# Editing a nanobody against an Rrf2 family regulator

The target is an Rrf2 family transcriptional regulator from Allosaccharopolyspora coralli.

Target sequence: MRISTRTDYGVRALIELARANRLLSAEQIATAQHISQPFLLTLLAELRRAGLVTSQRGKNGGWSLARPAQAITIADVIRAVDGPLINVHGSRPEDIDYGSAGHGLQLVWIALRSSLREVLEHVTITDVADGTLPPSIHSRTQDDEVWHSR

Starting nanobody, numbered sequentially: QVQLVESGGGLVQAGGSLRLSCAASGFTIDDGFMGWYRQAPGKEREFVAAINLEIDKTYYADSVKGRFTISRDNAKNTVYLQMNSLKPEDTAVYYCAVQPADDTGTYRRYIYWGQGTQVTVSS

Modelled complex:
Amino acid sequence: MRISTRTDYGVRALIELARANRLLSAEQIATAQHISQPFLLTLLAELRRAGLVTSQRGKNGGWSLARPAQAITIADVIRAVDGPLINVHGSRPEDIDYGSAGHGLQLVWIALRSSLREVLEHVTITDVADGTLPPSIHSRTQDDEVWHSR
Amino acid sequence: QVQLVESGGGLVQAGGSLRLSCAASGFTIDDGFMGWYRQAPGKEREFVAAINLEIDKTYYADSVKGRFTISRDNAKNTVYLQMNSLKPEDTAVYYCAVQPADDTGTYRRYIYWGQGTQVTVSS
């Protein structure tokens, strides 16, 4: 799994909306998060289709959260802009026919998805915006070993 | 195709109760997101309550917390909104919404809306 630019910018846009707690224009969001406005507008449209943001027209219009920031997980953002957390050649892990010899690999992909969900389904936009992360995130990041790229 | 049918709306006196139902078809309510929103005349649609089906966690708008309860019945593929201690400001069209967790087949990661059911609370 790679964290896409779409996911990273999508989360940052939602953090800005959560912190402002009011309608923001796309220009205000783009400026605050250093995102190109045309690219941000594409992401905001996807986030709206997923029910994470809403827009209002008019001179006092703009963008806001469609539900509370504490009800938006990092996994919700990924699904909104990139799709399923795990995808193997366009298929869900449970739908792949590896045959009997490859069943072990299917189990590995399912286990990976389960591990991703344990982190991504339990971290909200509120958690990131406030800097009050779940204890599990702190425990997973305490050891110096996990900070090394491999 | 995803379809949502709300029921249980109606006219009720302040302090009364209603239970809204949202029967889903075209997907199974064992993962993803389901929620209730409402729209009063002349106002924007606003969040009421939701359940994250992946982790079985519920959320409520401050205005309804303690009075409304979201729940589900997987055997009936149905989500409920129990509304107690109703107030005139709860008067609105109530919409069920769902975002499936999976984007395969005919599903998309989009939010899908029901047609809405009217709730009117008289003083």
């Amino acid at each position: 799994m790679r964290i896409s630019t779409r996911t990273d910018y999508g989360v940052r846009a939602l953090i800005e909306l959560a912190r402002a707690n009011r309608l923001l224009s796309a220009e205000q969001i783009a400026t605050a998060q250093h995102i190109s406005q045309p690219f941000l507008l594409t992401l905001l449209a996807e986030l709206r289709r997923a029910g994470l943001v809403t827009s209002q027209r008019g001179k006092n219009g703009g963008w806001s959260l469609a539900r509370p920031a504490q009800a938006i997980t990092i996994a919700d953002v990924i699904r909104a802009v990139d799709g399923p957390l795990i995808n193997v050649h366009g298929s869900r892990p449970e739908d792949i026919d590896y045959g009997s010899a490859g069943h072990g690999l299917q189990l590995v992909w399912i286990a990976l998805r389960s591990s991703l969900r344990e982190v991504l389904e339990h971290v909200t936009i509120t958690d990131v915006a406030d800097g009050t992360l779940p204890p599990s995130i702190h425990s997973r990041t305490q050891d110096d070993e996990v900070w090394h790229s491999r | 195709q995803v379809q949502l049918v709300e029921s249980g709306g109606g006219l009720v006196q302040a302090g009364g109760s209603l239970r809204l139902s949202c029967a889903a078809s075209g997907f199974t309510i064992d993962d993803g997101f389901m929620g209730w929103y409402r729209q009063a005349p002349g106002k924007e649609r606003e969040f009421v309550a939701a359940i994250n089906l992946e982790i079985d966690k519920t959320y409520y708008a401050d205005s309804v917390k303690g009075r409304f309860t979201i729940s589900r019945d997987n055997a009936k593929n149905t989500v409920y909104l129990q509304m107690n201690s109703l107030k005139p400001e709860d008067t609105a069209v109530y919409y069920c919404a769902v975002q499936p967790a999976d984007d395969t087949g005919t599903y998309r990661r989009y939010i899908y809306w029901g047609q809405g059911t009217q709730v009117t609370v008289s003083s």

All structures and outcomes here are computed predictions rather than measurements, so real binding may differ.

## Design 1: Arg108→Lys and Tyr110→Arg

Q: In the binder's CDR3 loop, Arg108 has no stable contact, while Tyr110 rests against target Arg49. What do Arg108→Lys and Tyr110→Arg do?

A: Predicted binding is greatly reduced, so the starting design remains the running best. The variant cannot be placed reliably on the target, leaving no contacts to explain why.

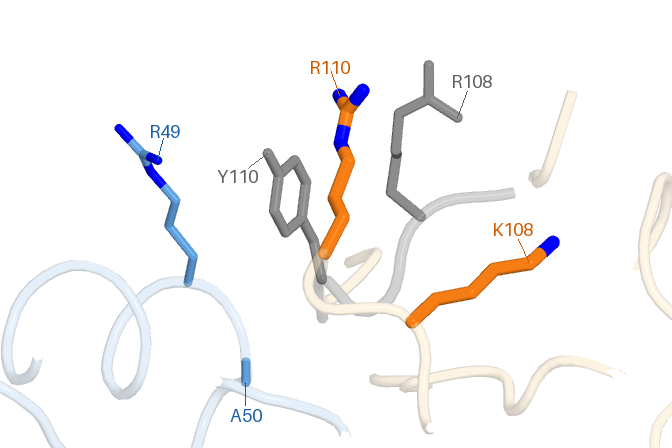
Arg108→Lys and Tyr110→Arg overlaid on the earlier pose near target Arg49 and Ala50, with old side chains gray, new ones orange and target residues blue. These views use one predicted model apiece and draw its polar contacts as dashes; the discussion ignores those that don't recur across predictions.

## Design 2: Tyr107→Gln and Tyr110→Arg

Q: What if Tyr110→Arg, beside target Arg49, comes instead with Tyr107→Gln, at a CDR3 position without a stable contact?

A: Predicted binding is greatly improved, and both edits are kept. Gln107 grazes target Gly83 and Pro84, and Arg110 lies against target Arg49 despite their like charges. Binder Asp103 and Gly105 gain backbone hydrogen bonds to target Arg92 and Asn87. A better-seated loop may outweigh the salt bridges lost with target Arg92 and Arg117.

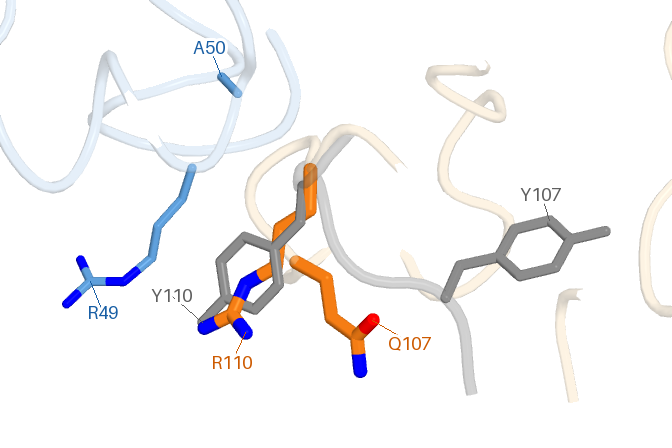
Tyr110→Arg and Tyr107→Gln, with target Arg49 and Ala50.

## Design 3: Leu53→Gly and Arg108→Lys

Q: Leu53 in CDR2 has no lasting contact. Binder Arg108 now forms a salt bridge with target Glu46, near Arg6, and touches Ala80 and Val81. How do Leu53→Gly and Arg108→Lys fare?

A: This becomes the running best, with improved predicted binding. Lys108 keeps the bridge and reaches target Asp82, though a hydrogen bond to Val81 goes. Gly53 makes no lasting contact but may let CDR2 settle, as binder Glu54 gains a salt bridge with target Arg79. Lys108 and Arg110 were also paired in design 1, so their surroundings appear to matter.

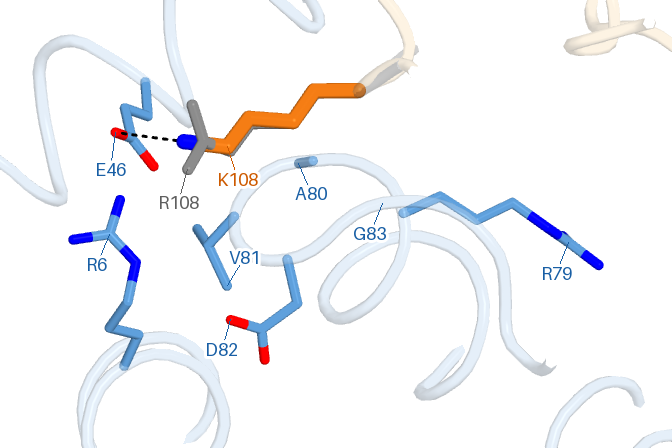
Arg108→Lys, with target Arg6, Glu46 and Arg79 through Gly83.

## Design 4: Ile55→Phe and Asp103→Ser

Q: Ile55 in CDR2 touches target Glu121 and His122, and the backbone of binder Asp103 bonds to target Arg92. What follows from Ile55→Phe and Asp103→Ser?

A: Predicted binding is reduced, and neither edit is kept. Phe55 retains the same partners, but Ser103 only brushes target Pro84 and Arg92. Binder Glu54 loses its bridge to target Arg79, perhaps displaced by the bulky ring next door.

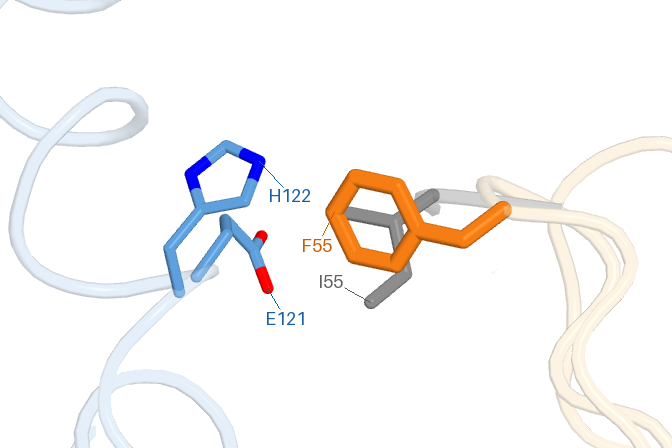
Ile55→Phe, with target Glu121 and His122.

## Design 5: Thr106→Glu and Arg110→Lys

Q: In CDR3, Thr106 touches target Gly90, while Arg110 meets target Arg49 and hydrogen bonds to the Ala80 backbone. What do Thr106→Glu and Arg110→Lys bring?

A: They reduce predicted binding and are dropped. Glu106 still touches target Gly90, but Lys110 only skims target Arg49 and Ala50. That looser fit may contribute, as may the new charge at 106.

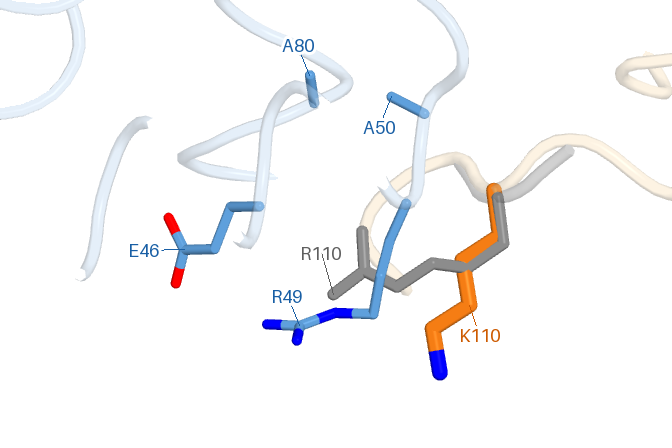
Arg110→Lys, with target Glu46, Arg49, Ala50 and Ala80.

## Design 6: Phe33→Asp and Arg109→Thr

Q: Phe33 in CDR1 lies against target Arg67, and Arg109 in CDR3 pairs backbones with target Arg79. What happens with Phe33→Asp and Arg109→Thr?

A: Predicted binding is sharply reduced, and the running best stands. No reliable placement emerges. Losing the aromatic surface against target Arg67 is a plausible cause, but the edits cannot be separated.

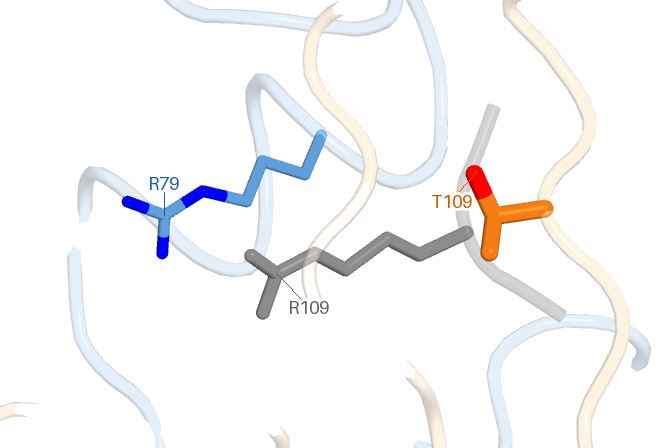
Arg109→Thr overlaid on the earlier pose, with target Arg79.

## Design 7: Asp103→Arg and Lys108→Met

Q: Binder Asp103 bonds to target Arg92, and binder Lys108 bridges to target Glu46. How do Asp103→Arg and Lys108→Met play out?

A: The pair is discarded, with predicted binding greatly reduced. Met108 holds no stable contact, and Arg103 sits near the like-charged target Arg117. Both the lost salt bridge and the added repulsion probably count.

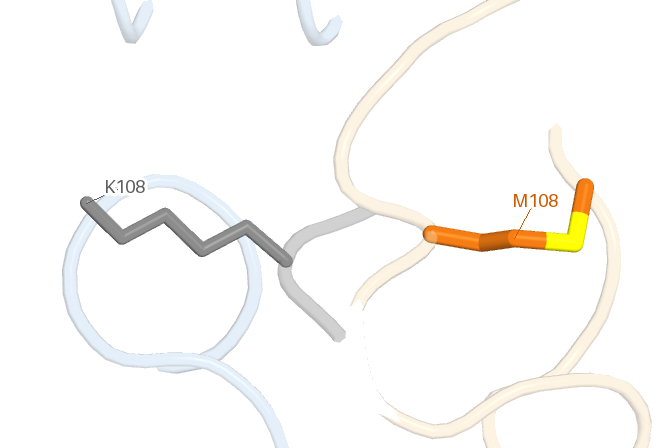
Lys108→Met, with the old binder overlaid on the new pose.

## Design 8: Gln99→Asn and Asp103→Ser

Q: Gln99 in CDR3 hydrogen bonds to target Arg67 and the Ala50 backbone, while binder Asp103 holds target Arg92. What about Gln99→Asn with Asp103→Ser?

A: Predicted binding is improved, and both edits carry forward. Those hydrogen bonds all persist, and binder Glu54 regains its salt bridge with target Arg117. The shorter amide may seat the binder more favorably, though neither edit can be credited alone.

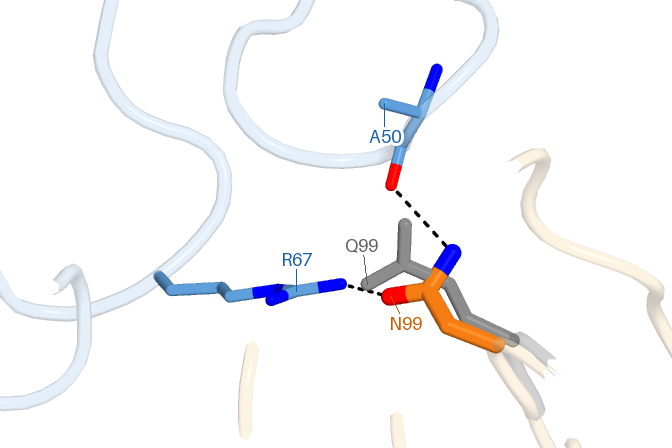
Gln99→Asn, with target Ala50 and Arg67.

## Design 9: Ile55→Val and Asn99→His

Q: Binder Ile55 touches target His122, and binder Asn99 bonds to target Ala50 and Arg67. Where do Ile55→Val and Asn99→His lead?

A: They greatly reduce predicted binding and are set aside. Val55 touches target Glu121 and His122, while His99 meets target Ala50 but makes neither hydrogen bond. The binder shifts, and CDR3 loses its bonds to target Asn87 and Arg92. Histidine's ring may fit poorly where the amide sat.

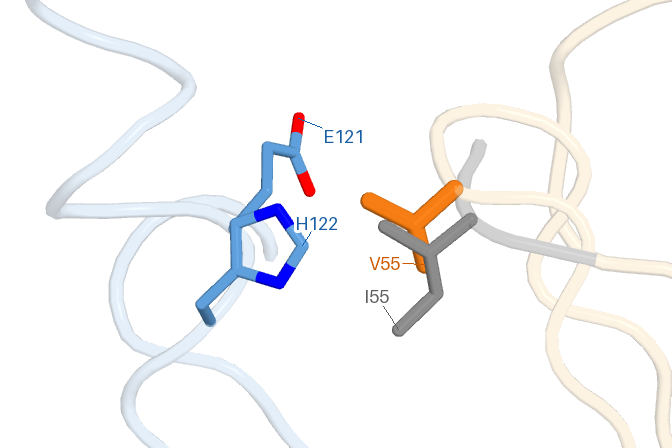
Ile55→Val, with target Glu121 and His122.

## Design 10: Ser103→Leu and Ile111→Val

Q: In CDR3, Ser103 bonds to target Arg92, while Ile111 pairs backbones with target Arg49 and covers Ala50 and Gly51. What do Ser103→Leu and Ile111→Val change?

A: Predicted binding is essentially unchanged, so the running best stays. Both new residues keep the old contacts, probably because the hydrogen bonds use the backbone and valine resembles isoleucine.

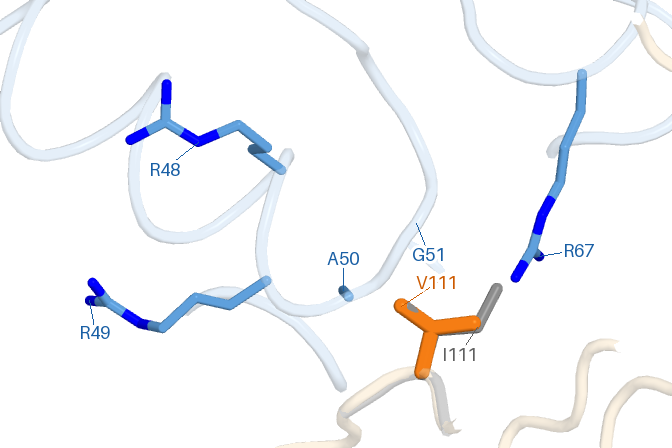
Ile111→Val, with target Arg48 through Gly51 and Arg67.

## Design 11: Phe33→Met and Lys108→Gln

Q: Binder Phe33 leans on target Arg67, and binder Lys108 engages target Glu46, Val81 and Asp82. How do Phe33→Met and Lys108→Gln compare?

A: Predicted binding is greatly reduced, and both are dropped. Met33 still touches target Arg67, but Gln108 has no lasting partner. As in design 7, removing the positive charge at 108 is a likely cause.

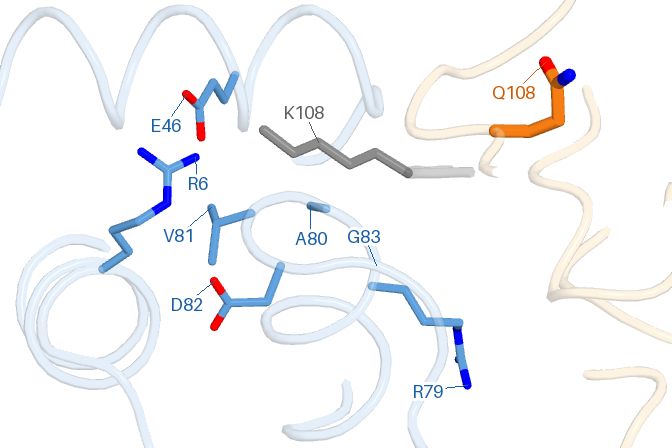
Lys108→Gln, with target Arg6, Glu46 and Arg79 through Gly83.

## Design 12: Gln107→Glu and Arg109→Ala

Q: Binder Gln107 grazes target Gly83 and Pro84, and binder Arg109 lies along target Arg79. What results from Gln107→Glu and Arg109→Ala?

A: With predicted binding about unchanged, neither is adopted. Glu107 remains peripheral, and Ala109 keeps the backbone bond with target Arg79, suggesting that the long side chain is dispensable.

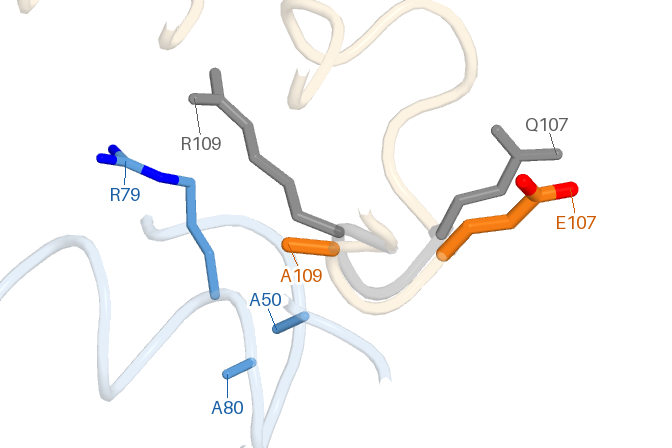
Arg109→Ala and Gln107→Glu, with target Ala50, Arg79 and Ala80.

## Design 13: Thr106→Asn and Arg110→His

Q: Binder Thr106 meets target Gly90, and binder Arg110 contacts target Arg49 and Ala80. What is the effect of Thr106→Asn and Arg110→His?

A: The running best holds, as predicted binding is roughly unchanged. Asn106 hydrogen bonds to target Asn87, and His110 rests on target Arg49. The new bond may offset those lost with target Ala80 and Arg92.

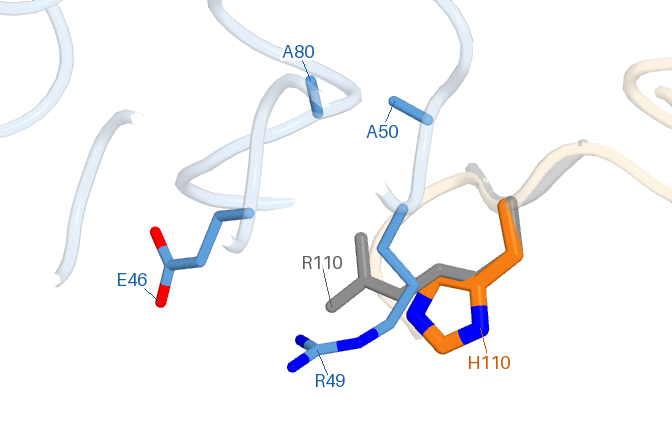
Arg110→His, with target Glu46, Arg49, Ala50 and Ala80.

## Design 14: Ile55→Val and Arg110→Glu

Q: Binder Ile55 touches target His122, and binder Arg110 sits beside the like-charged target Arg49. What do Ile55→Val and Arg110→Glu do?

A: They leave predicted binding about unchanged and are not kept. Glu110 touches target Arg49 without forming a salt bridge, so charge here seems to matter little. Val55 meets target Glu121 and His122, and its tolerance here points to His99 as the likelier problem in design 9.

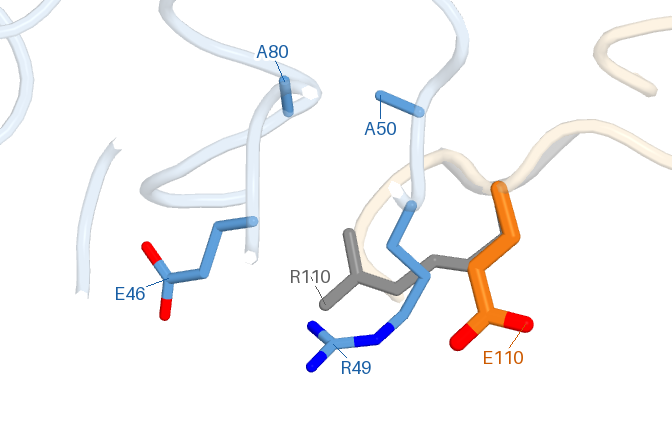
Arg110→Glu, with target Glu46, Arg49, Ala50 and Ala80.

## Design 15: Phe33→Glu and Asn99→Trp

Q: Binder Phe33 and Asn99 both contact target Arg67, by packing and hydrogen bonding respectively. How do Phe33→Glu and Asn99→Trp fare?

A: Predicted binding is reduced, so neither stays. Glu33 bridges to target Arg67 but approaches the negative Asp76. Trp99 keeps the bond to target Ala50 and loses the one to Arg67. Repulsion and bulk may outweigh the new bridge, especially as links to target Arg92 and Arg117 also go.

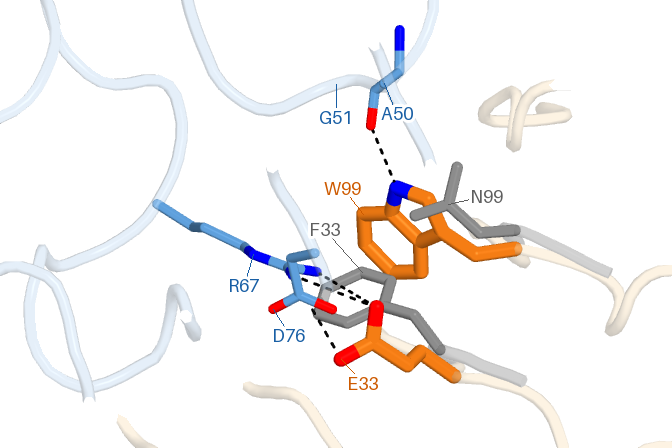
Asn99→Trp and Phe33→Glu, with target Ala50, Gly51, Arg67 and Asp76.

## The overall best design

Design 8 is the overall best, with a confidently modelled interface and predicted binding greatly improved over the start. It carries Leu53→Gly, Gln99→Asn, Asp103→Ser, Tyr107→Gln, Arg108→Lys and Tyr110→Arg.

Final sequence: QVQLVESGGGLVQAGGSLRLSCAASGFTIDDGFMGWYRQAPGKEREFVAAINGEIDKTYYADSVKGRFTISRDNAKNTVYLQMNSLKPEDTAVYYCAVNPADSTGTQKRRIYWGQGTQVTVSS

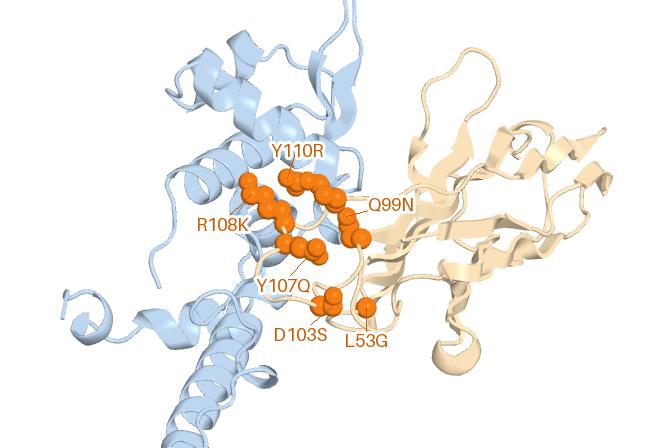
The final complex, with the target pale blue, the binder pale orange and side chains that differ from the start as orange spheres.

## What this target wants from a binder

Because the edits come in pairs, preferences at single positions are inferences. The predictions favor a positive side chain at binder position 108, facing target Glu46, and a small amide at 99, bonding to target Ala50 and Arg67. They also favor keeping binder Phe33 against target Arg67, an acid at 54 for target Arg79 and Arg117, and modest aliphatic side chains at 55 and 111.

Much of CDR3's modelled grip comes from its backbone, at 103, 105, 109 and 111, and positions 103, 109 and 110 accept quite different side chains. The predictions disfavor designs with a neutral residue at 108, a ring at 55 or 99, an acid at 33, or an arginine at 103 facing this arginine-rich target.